The starting design is an 86-residue helical minibinder that sits against the strands, loops and a helical patch of an archaeal DUF424 domain-containing protein. All structures and binding effects described here are computed, not measured.

Target: MDLVYATSYKTEKGLLVACCDEECMGRTFREGRLKLAPESKFYGSAVVGLTEAVVLMVGADMLNLVGKRVVDAAITNGLVHPDAVITIAGVPHVQVMKL

Starting design: DSLEKRLFRELAAVIYRVVKENPEEYDLEKIYELVEEAIKELGRKELLEFHKDMDVIKFSTIVTMAKNLPYEEFKRDIDDLIKIML

Folding the sequences together gives this model.
């Protein structure tokens, strides 16, 4: 089962969807000067299947994604350009403002 | 306001200035270094430690906001970000 954390925030600028691979939550990844440490405060405590997470991403105005599975799925579905992705200790992270 | 929230706002203001002073810089690690240098020039040791400990999720969010927003809107959205992430 491909479980990921997914949470939505209704903002003045639209719907923000935050997703994080289950295996990344609560871990700290360090590379150079940068630290990537996803927390349930932001990505939530509720998990969904990756397919459902993609449906949520499609409906979003903004995305914040951590992990290979959510990021690759977003790229495959044309939601994220690969050039916008940063990688910290092998873990990808991306933010998208859909215009 | 807690010390953490005050430092977050202070750091956000420095990030905003650095981003607007360097509009063609998109390398997040380079922007991080420029912000560090700006804090050192201000002599703000406590803020420097706060900056060094900040994770890239929060840092990149603030950078993205700074690139896309005028200052008045940026300040307001930082308050919302504090509620979501702190």

At the center, binder V56 pairs its backbone with target K35, while binder I57 fills a largely nonpolar pocket lined by target L36, P38, F42, Y43, V66 and H93. On the flanks, acidic binder residues meet target R33 and K13. Below, residues belong to the binder unless marked as the target's.

## Mutant 1

D55 touches target K35 and hydrogen-bonds to the target A37 backbone; I84 rests on target Y9 and F42. How does D55R+I84R affect affinity?

Result: Predicted affinity falls sharply. No reliable pose emerges, though arginine plausibly suits the aromatic patch poorly.

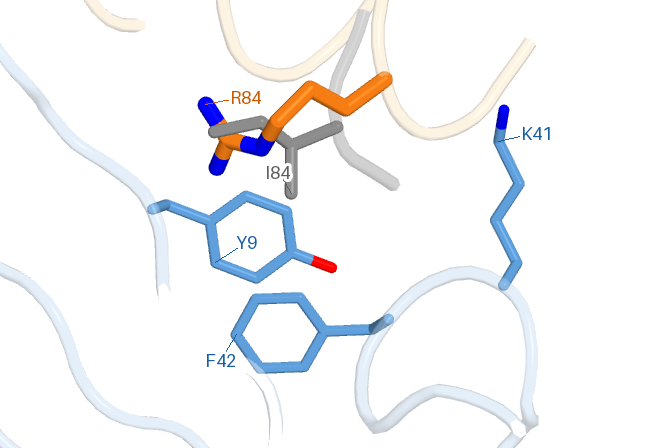
I84R overlaid on the earlier pose, with the old side chain gray, the new orange, and target Y9, K41 and F42 blue. Here and below, any dashes link polar atoms that lie close in one sampled model; the discussion ignores those that don't recur across predictions.

## Mutant 2

E73, in helix 5, forms a salt bridge with target K13. Would D55A+E73D, which also changes the loop aspartate, leave binding unaffected?

Result: No, predicted binding drops steeply, with no dependable pose. Shortening both side chains may sacrifice polar contacts.

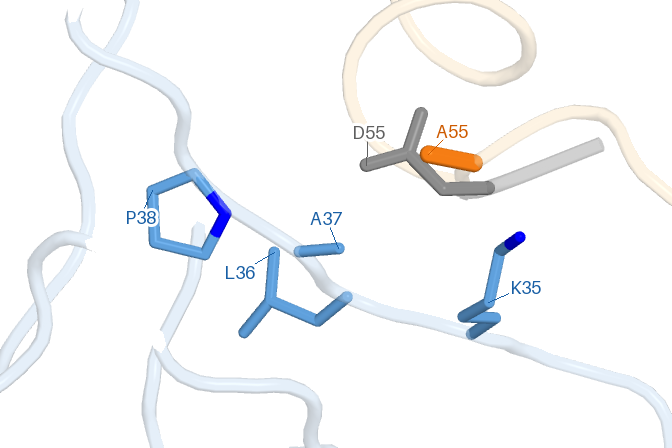
D55A beside target K35 and A37.

## Mutant 3

E33 pairs with target R33, and terminal L86 grazes target K41. Does E33I+L86Y strengthen the binder's hold?

Result: No, modelled binding weakens. I33 still touches target R33, and Y86 finds no steady partner. The lost salt bridge is a likely cost.

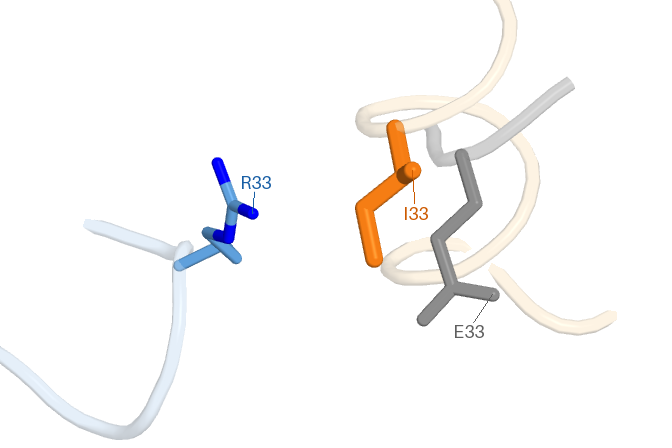
E33I beside target R33.

## Mutant 4

Say we engineer E33D+I57L, altering that same salt bridge and the central pocket residue. Gain, loss, or no real change?

Result: A large predicted loss. Both mutations are conservative, so reach and shape may matter, but there is no trustworthy pose to check.

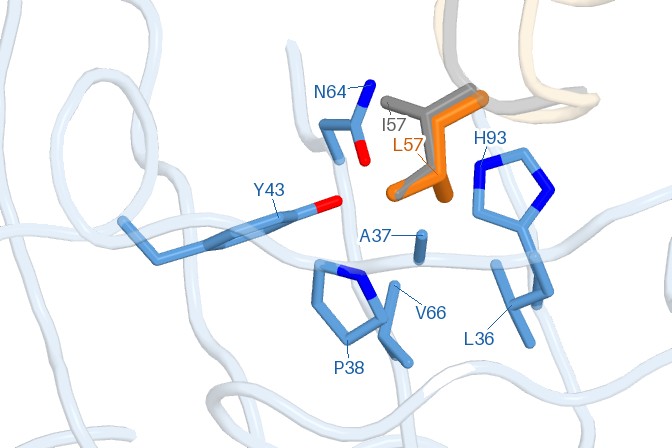
I57L among target L36, P38 and Y43.

## Mutant 5

D53 forms a salt bridge with target K35, which D55 also touches. What would you anticipate from D53A+D55S?

Result: A predicted decline. Both positions keep their hydrogen bonds, so losing the side-chain contacts with target K35 may be responsible.

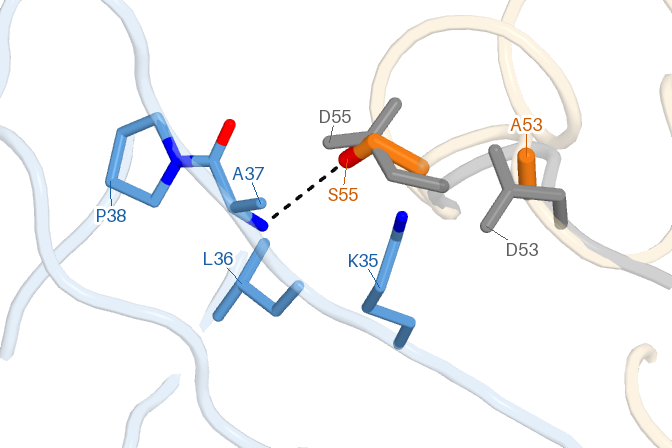
D53A+D55S near target K35 and A37.

## Mutant 6

E36 pairs with target R33, while I57 occupies the pocket. How does E36R+I57Q affect affinity?

Result: Computed affinity decreases greatly. R36 puts positive charge beside target R33, and Q57 gains hydrogen bonds but covers less of the pocket. Either could hurt.

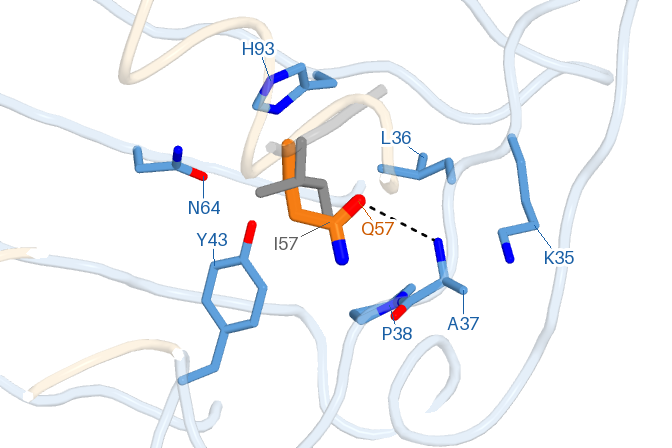
I57Q among target L36, A37 and Y43.

## Mutant 7

T64, in helix 4, grazes target M97; D80, in helix 5, has no steady partner. Would T64E+D80F leave binding unaffected?

Result: No, predicted binding rises, making this the best design so far, and both mutations carry forward. E64 makes no lasting contact, while F80 settles against target T11, plausibly burying more surface. K58 also gains a salt bridge to target E39.

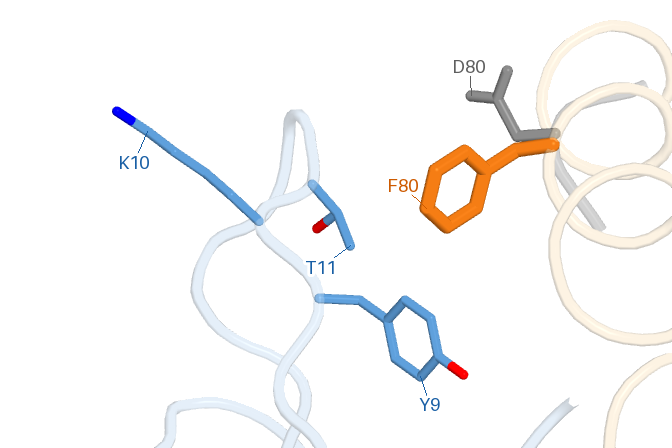
D80F beside target Y9, K10 and T11.

## Mutant 8

E29 brushes target G32, R33 and L34, and K83 brushes target K41. Does E29I+K83S tighten binding?

Result: No, modelled binding gets weaker. I29 only skims target L34, and S83 lacks a partner. Removing an acid near target R33 may matter, but such light contacts explain little.

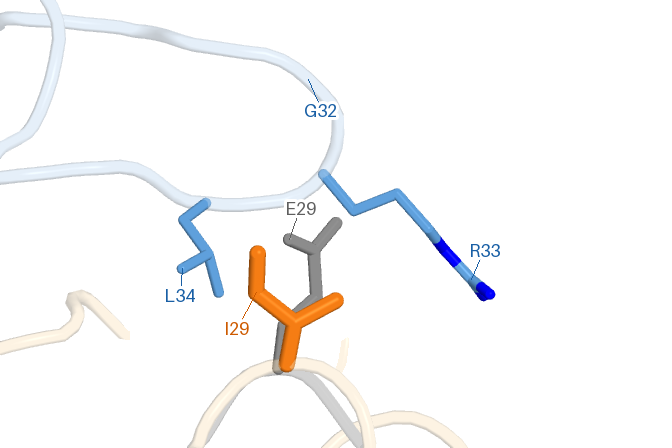
E29I near target G32, R33 and L34.

## Mutant 9

D55 leans on target K35, and T61 hydrogen-bonds to target Q95. Say we introduce D55E+T61I: gain, loss, or neither?

Result: A large predicted loss. Both new side chains add packing, but positions 60 and 61 lose their hydrogen bonds to target Q95, perhaps leaving its amide unsatisfied.

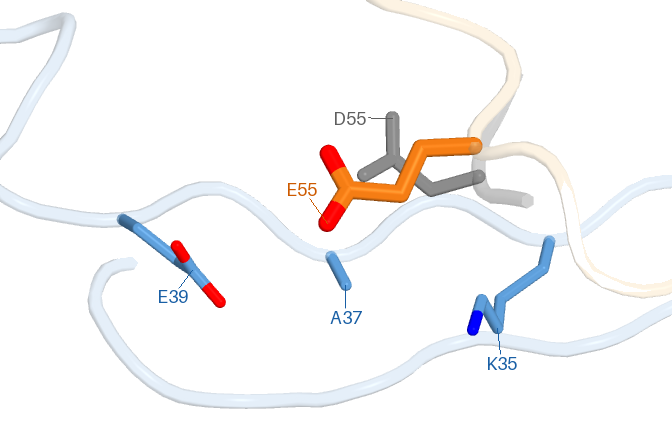
D55E near target K35, A37 and E39.

## Mutant 10

Loop residue M54 lightly contacts target K35, and I84 covers target Y9 and F42. What would you expect from M54Y+I84D?

Result: A steep predicted decline, without a reliable pose. As with I84R, charge against aromatic rings is a plausible cause, though neither mutation is tested alone.

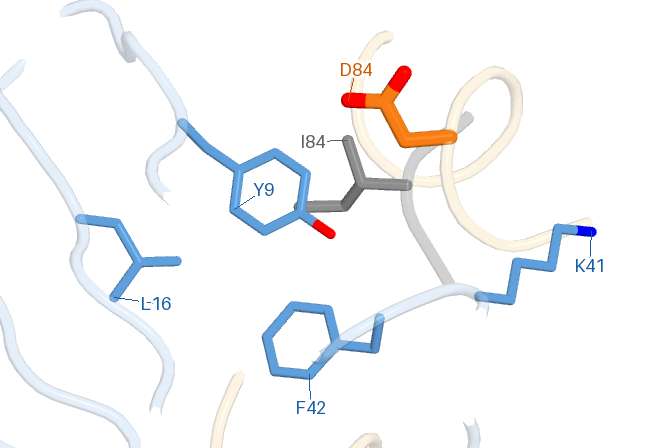
I84D near target Y9, L16 and F42.

## Mutant 11

V56 lies against target K35, L36 and I86, next to I57 in the pocket. What does V56A+I57A do to affinity?

Result: Computed affinity decreases sharply. The backbone pairing survives, but both alanines appear too small to preserve the hydrophobic packing.

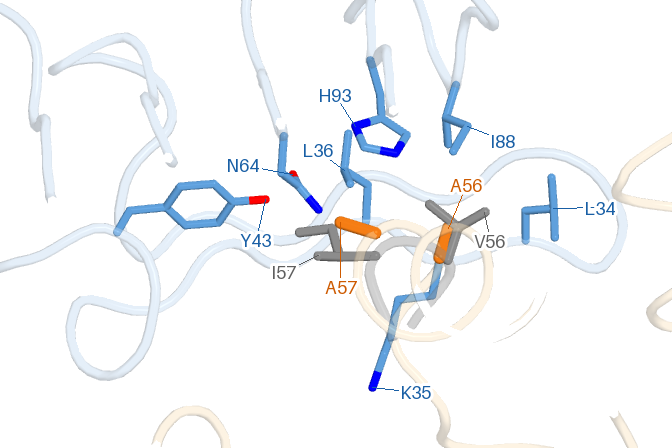
V56A+I57A among target K35, L36 and Y43.

## Mutant 12

R76 forms a salt bridge with target E12, away from I57's pocket. Would I57E+R76S leave binding unchanged?

Result: No, predicted binding drops greatly. S76 loses the bridge. E57 hydrogen-bonds to the target A37 backbone, but probably pays for bringing charge into nonpolar surroundings.

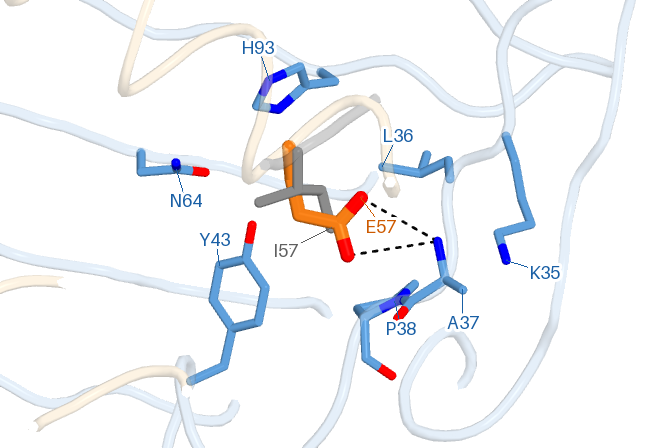
I57E among target L36, A37 and Y43.

## Mutant 13

H51, in helix 3, has no stable target contact, whereas I57 reaches across the pocket. Does H51F+I57V strengthen the hold?

Result: No, modelled binding weakens. F51 remains unengaged. V57 touches target F42 and H93 but gives up the other pocket walls, suggesting it is too small.

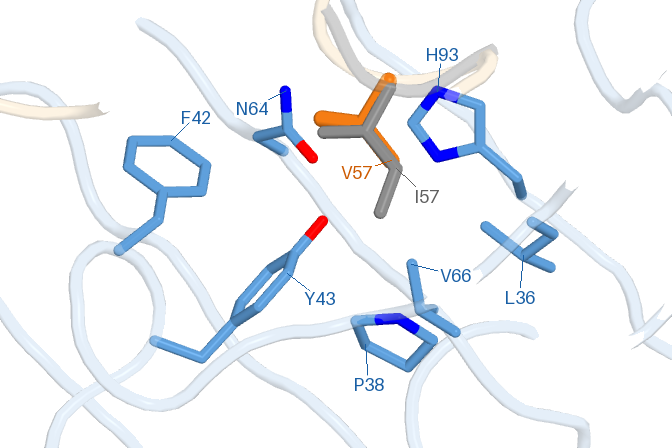
I57V among target L36, F42 and H93.

## Mutant 14

Y32, in helix 2, rests on target R33 and L34, and D55 on target K35. Say we make Y32F+D55S: gain, loss, or no real change?

Result: A predicted gain, and both mutations join the best design so far. F32 keeps the same partners, while S55 nestles against target A37 and hydrogen-bonds to its backbone. A small polar residue seems to fit here, hinting that D53A is the liability in mutant 5.

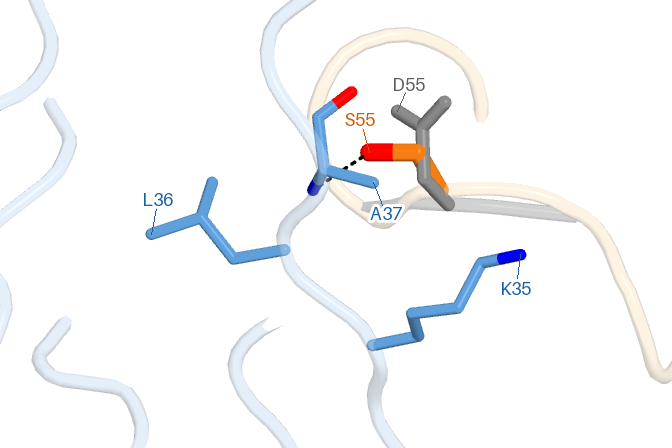
D55S beside target K35, L36 and A37.

## Mutant 15

S55 now bonds to target A37, and M85 touches target F42. What would you anticipate from S55R+M85V?

Result: A severe predicted decline, with no dependable pose. Arginine may crowd the loop, and valine may fall short of the target's ring.

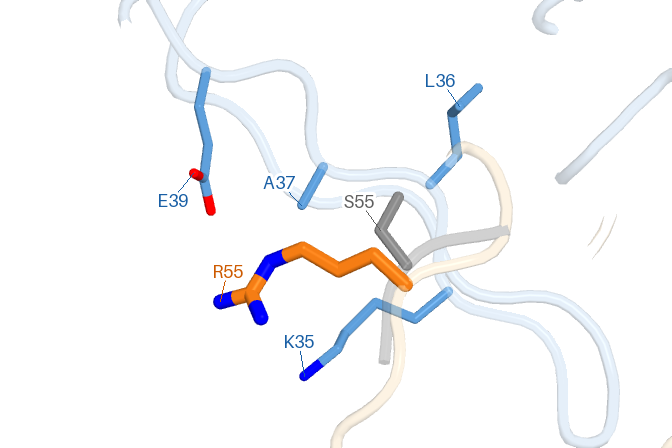
S55R near target K35, A37 and E39.

## Mutant 16

M54 skims target K35, beside S55's bond to target A37. How does M54W+S55M affect affinity?

Result: Computed affinity falls steeply. No credible pose shows why, but two larger side chains may not fit this loop.

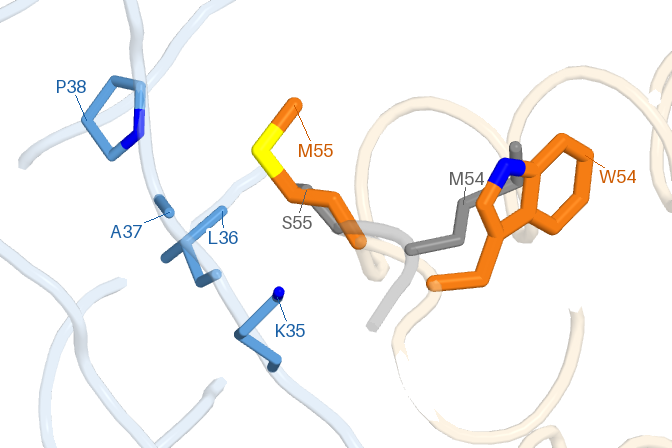
M54W+S55M near target K35, A37 and P38.

## Mutant 17

I57 fills the pocket, while E64 has no steady partner. Would I57G+E64T leave binding unaffected?

Result: No, predicted binding drops heavily. T64 contacts target Q95 and M97, but that apparently cannot offset the cavity left by glycine.

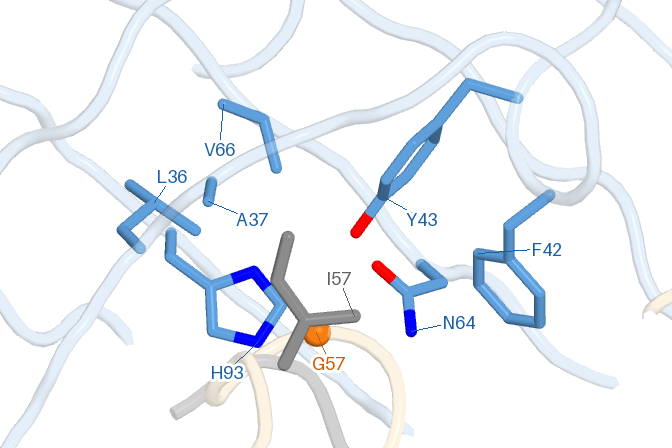
I57G among target L36, Y43 and N64.

## Mutant 18

I57 contacts target L36, P38, F42, Y43 and V66, and D77 forms a salt bridge with target K13. Does I57Y+D77M strengthen binding?

Result: Yes, modelled binding strengthens, and both mutations are kept. Y57 retains most pocket contacts, adds target A37 and makes a backbone hydrogen bond with target N64. M77 trades the salt bridge for packing against target T11 and K13. Better surface coverage at either site could explain the gain.

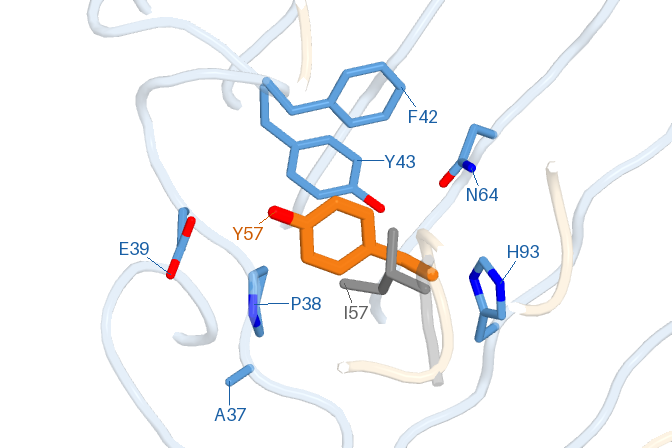
I57Y among target A37, P38, F42 and Y43.

## What the target wants

Mutant 18 is the best overall. It carries Y32F+D55S+I57Y+T64E+D77M+D80F and is predicted to bind far better than the start.

Final design: DSLEKRLFRELAAVIYRVVKENPEEYDLEKIFELVEEAIKELGRKELLEFHKDMSVYKFSTIVEMAKNLPYEEFKRMIDFLIKIML

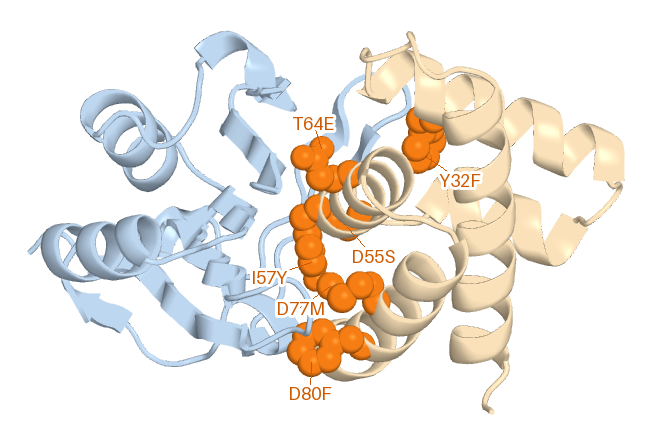
The final complex, with the target pale blue, the binder pale orange, and side chains that differ from the start as orange spheres.

Because the mutations come in pairs, preferences at single positions are inferences. At the center, the predictions favor valine at 56 and a pocket-filling tyrosine or isoleucine at 57. Beside them, they favor a short hydrogen-bonding residue such as serine at 55, and polar S60 and T61 facing target H93, N64 and Q95.

Along helix 5, they favor nonpolar side chains at 77, 80, 84 and 85, covering target Y9, T11, K13 and F42. Around the rim, they favor an aromatic ring at 32 and complementary charges: E33 and E36 for target R33, D53 for target K35, E73 for target K13, and R76 for target E12.

The predictions argue against small, charged or amide side chains at 57, where even leucine is suspect. They also discourage long side chains or alanine at 55, charge at 84, and removing the acids that form salt bridges with target R33 and K35.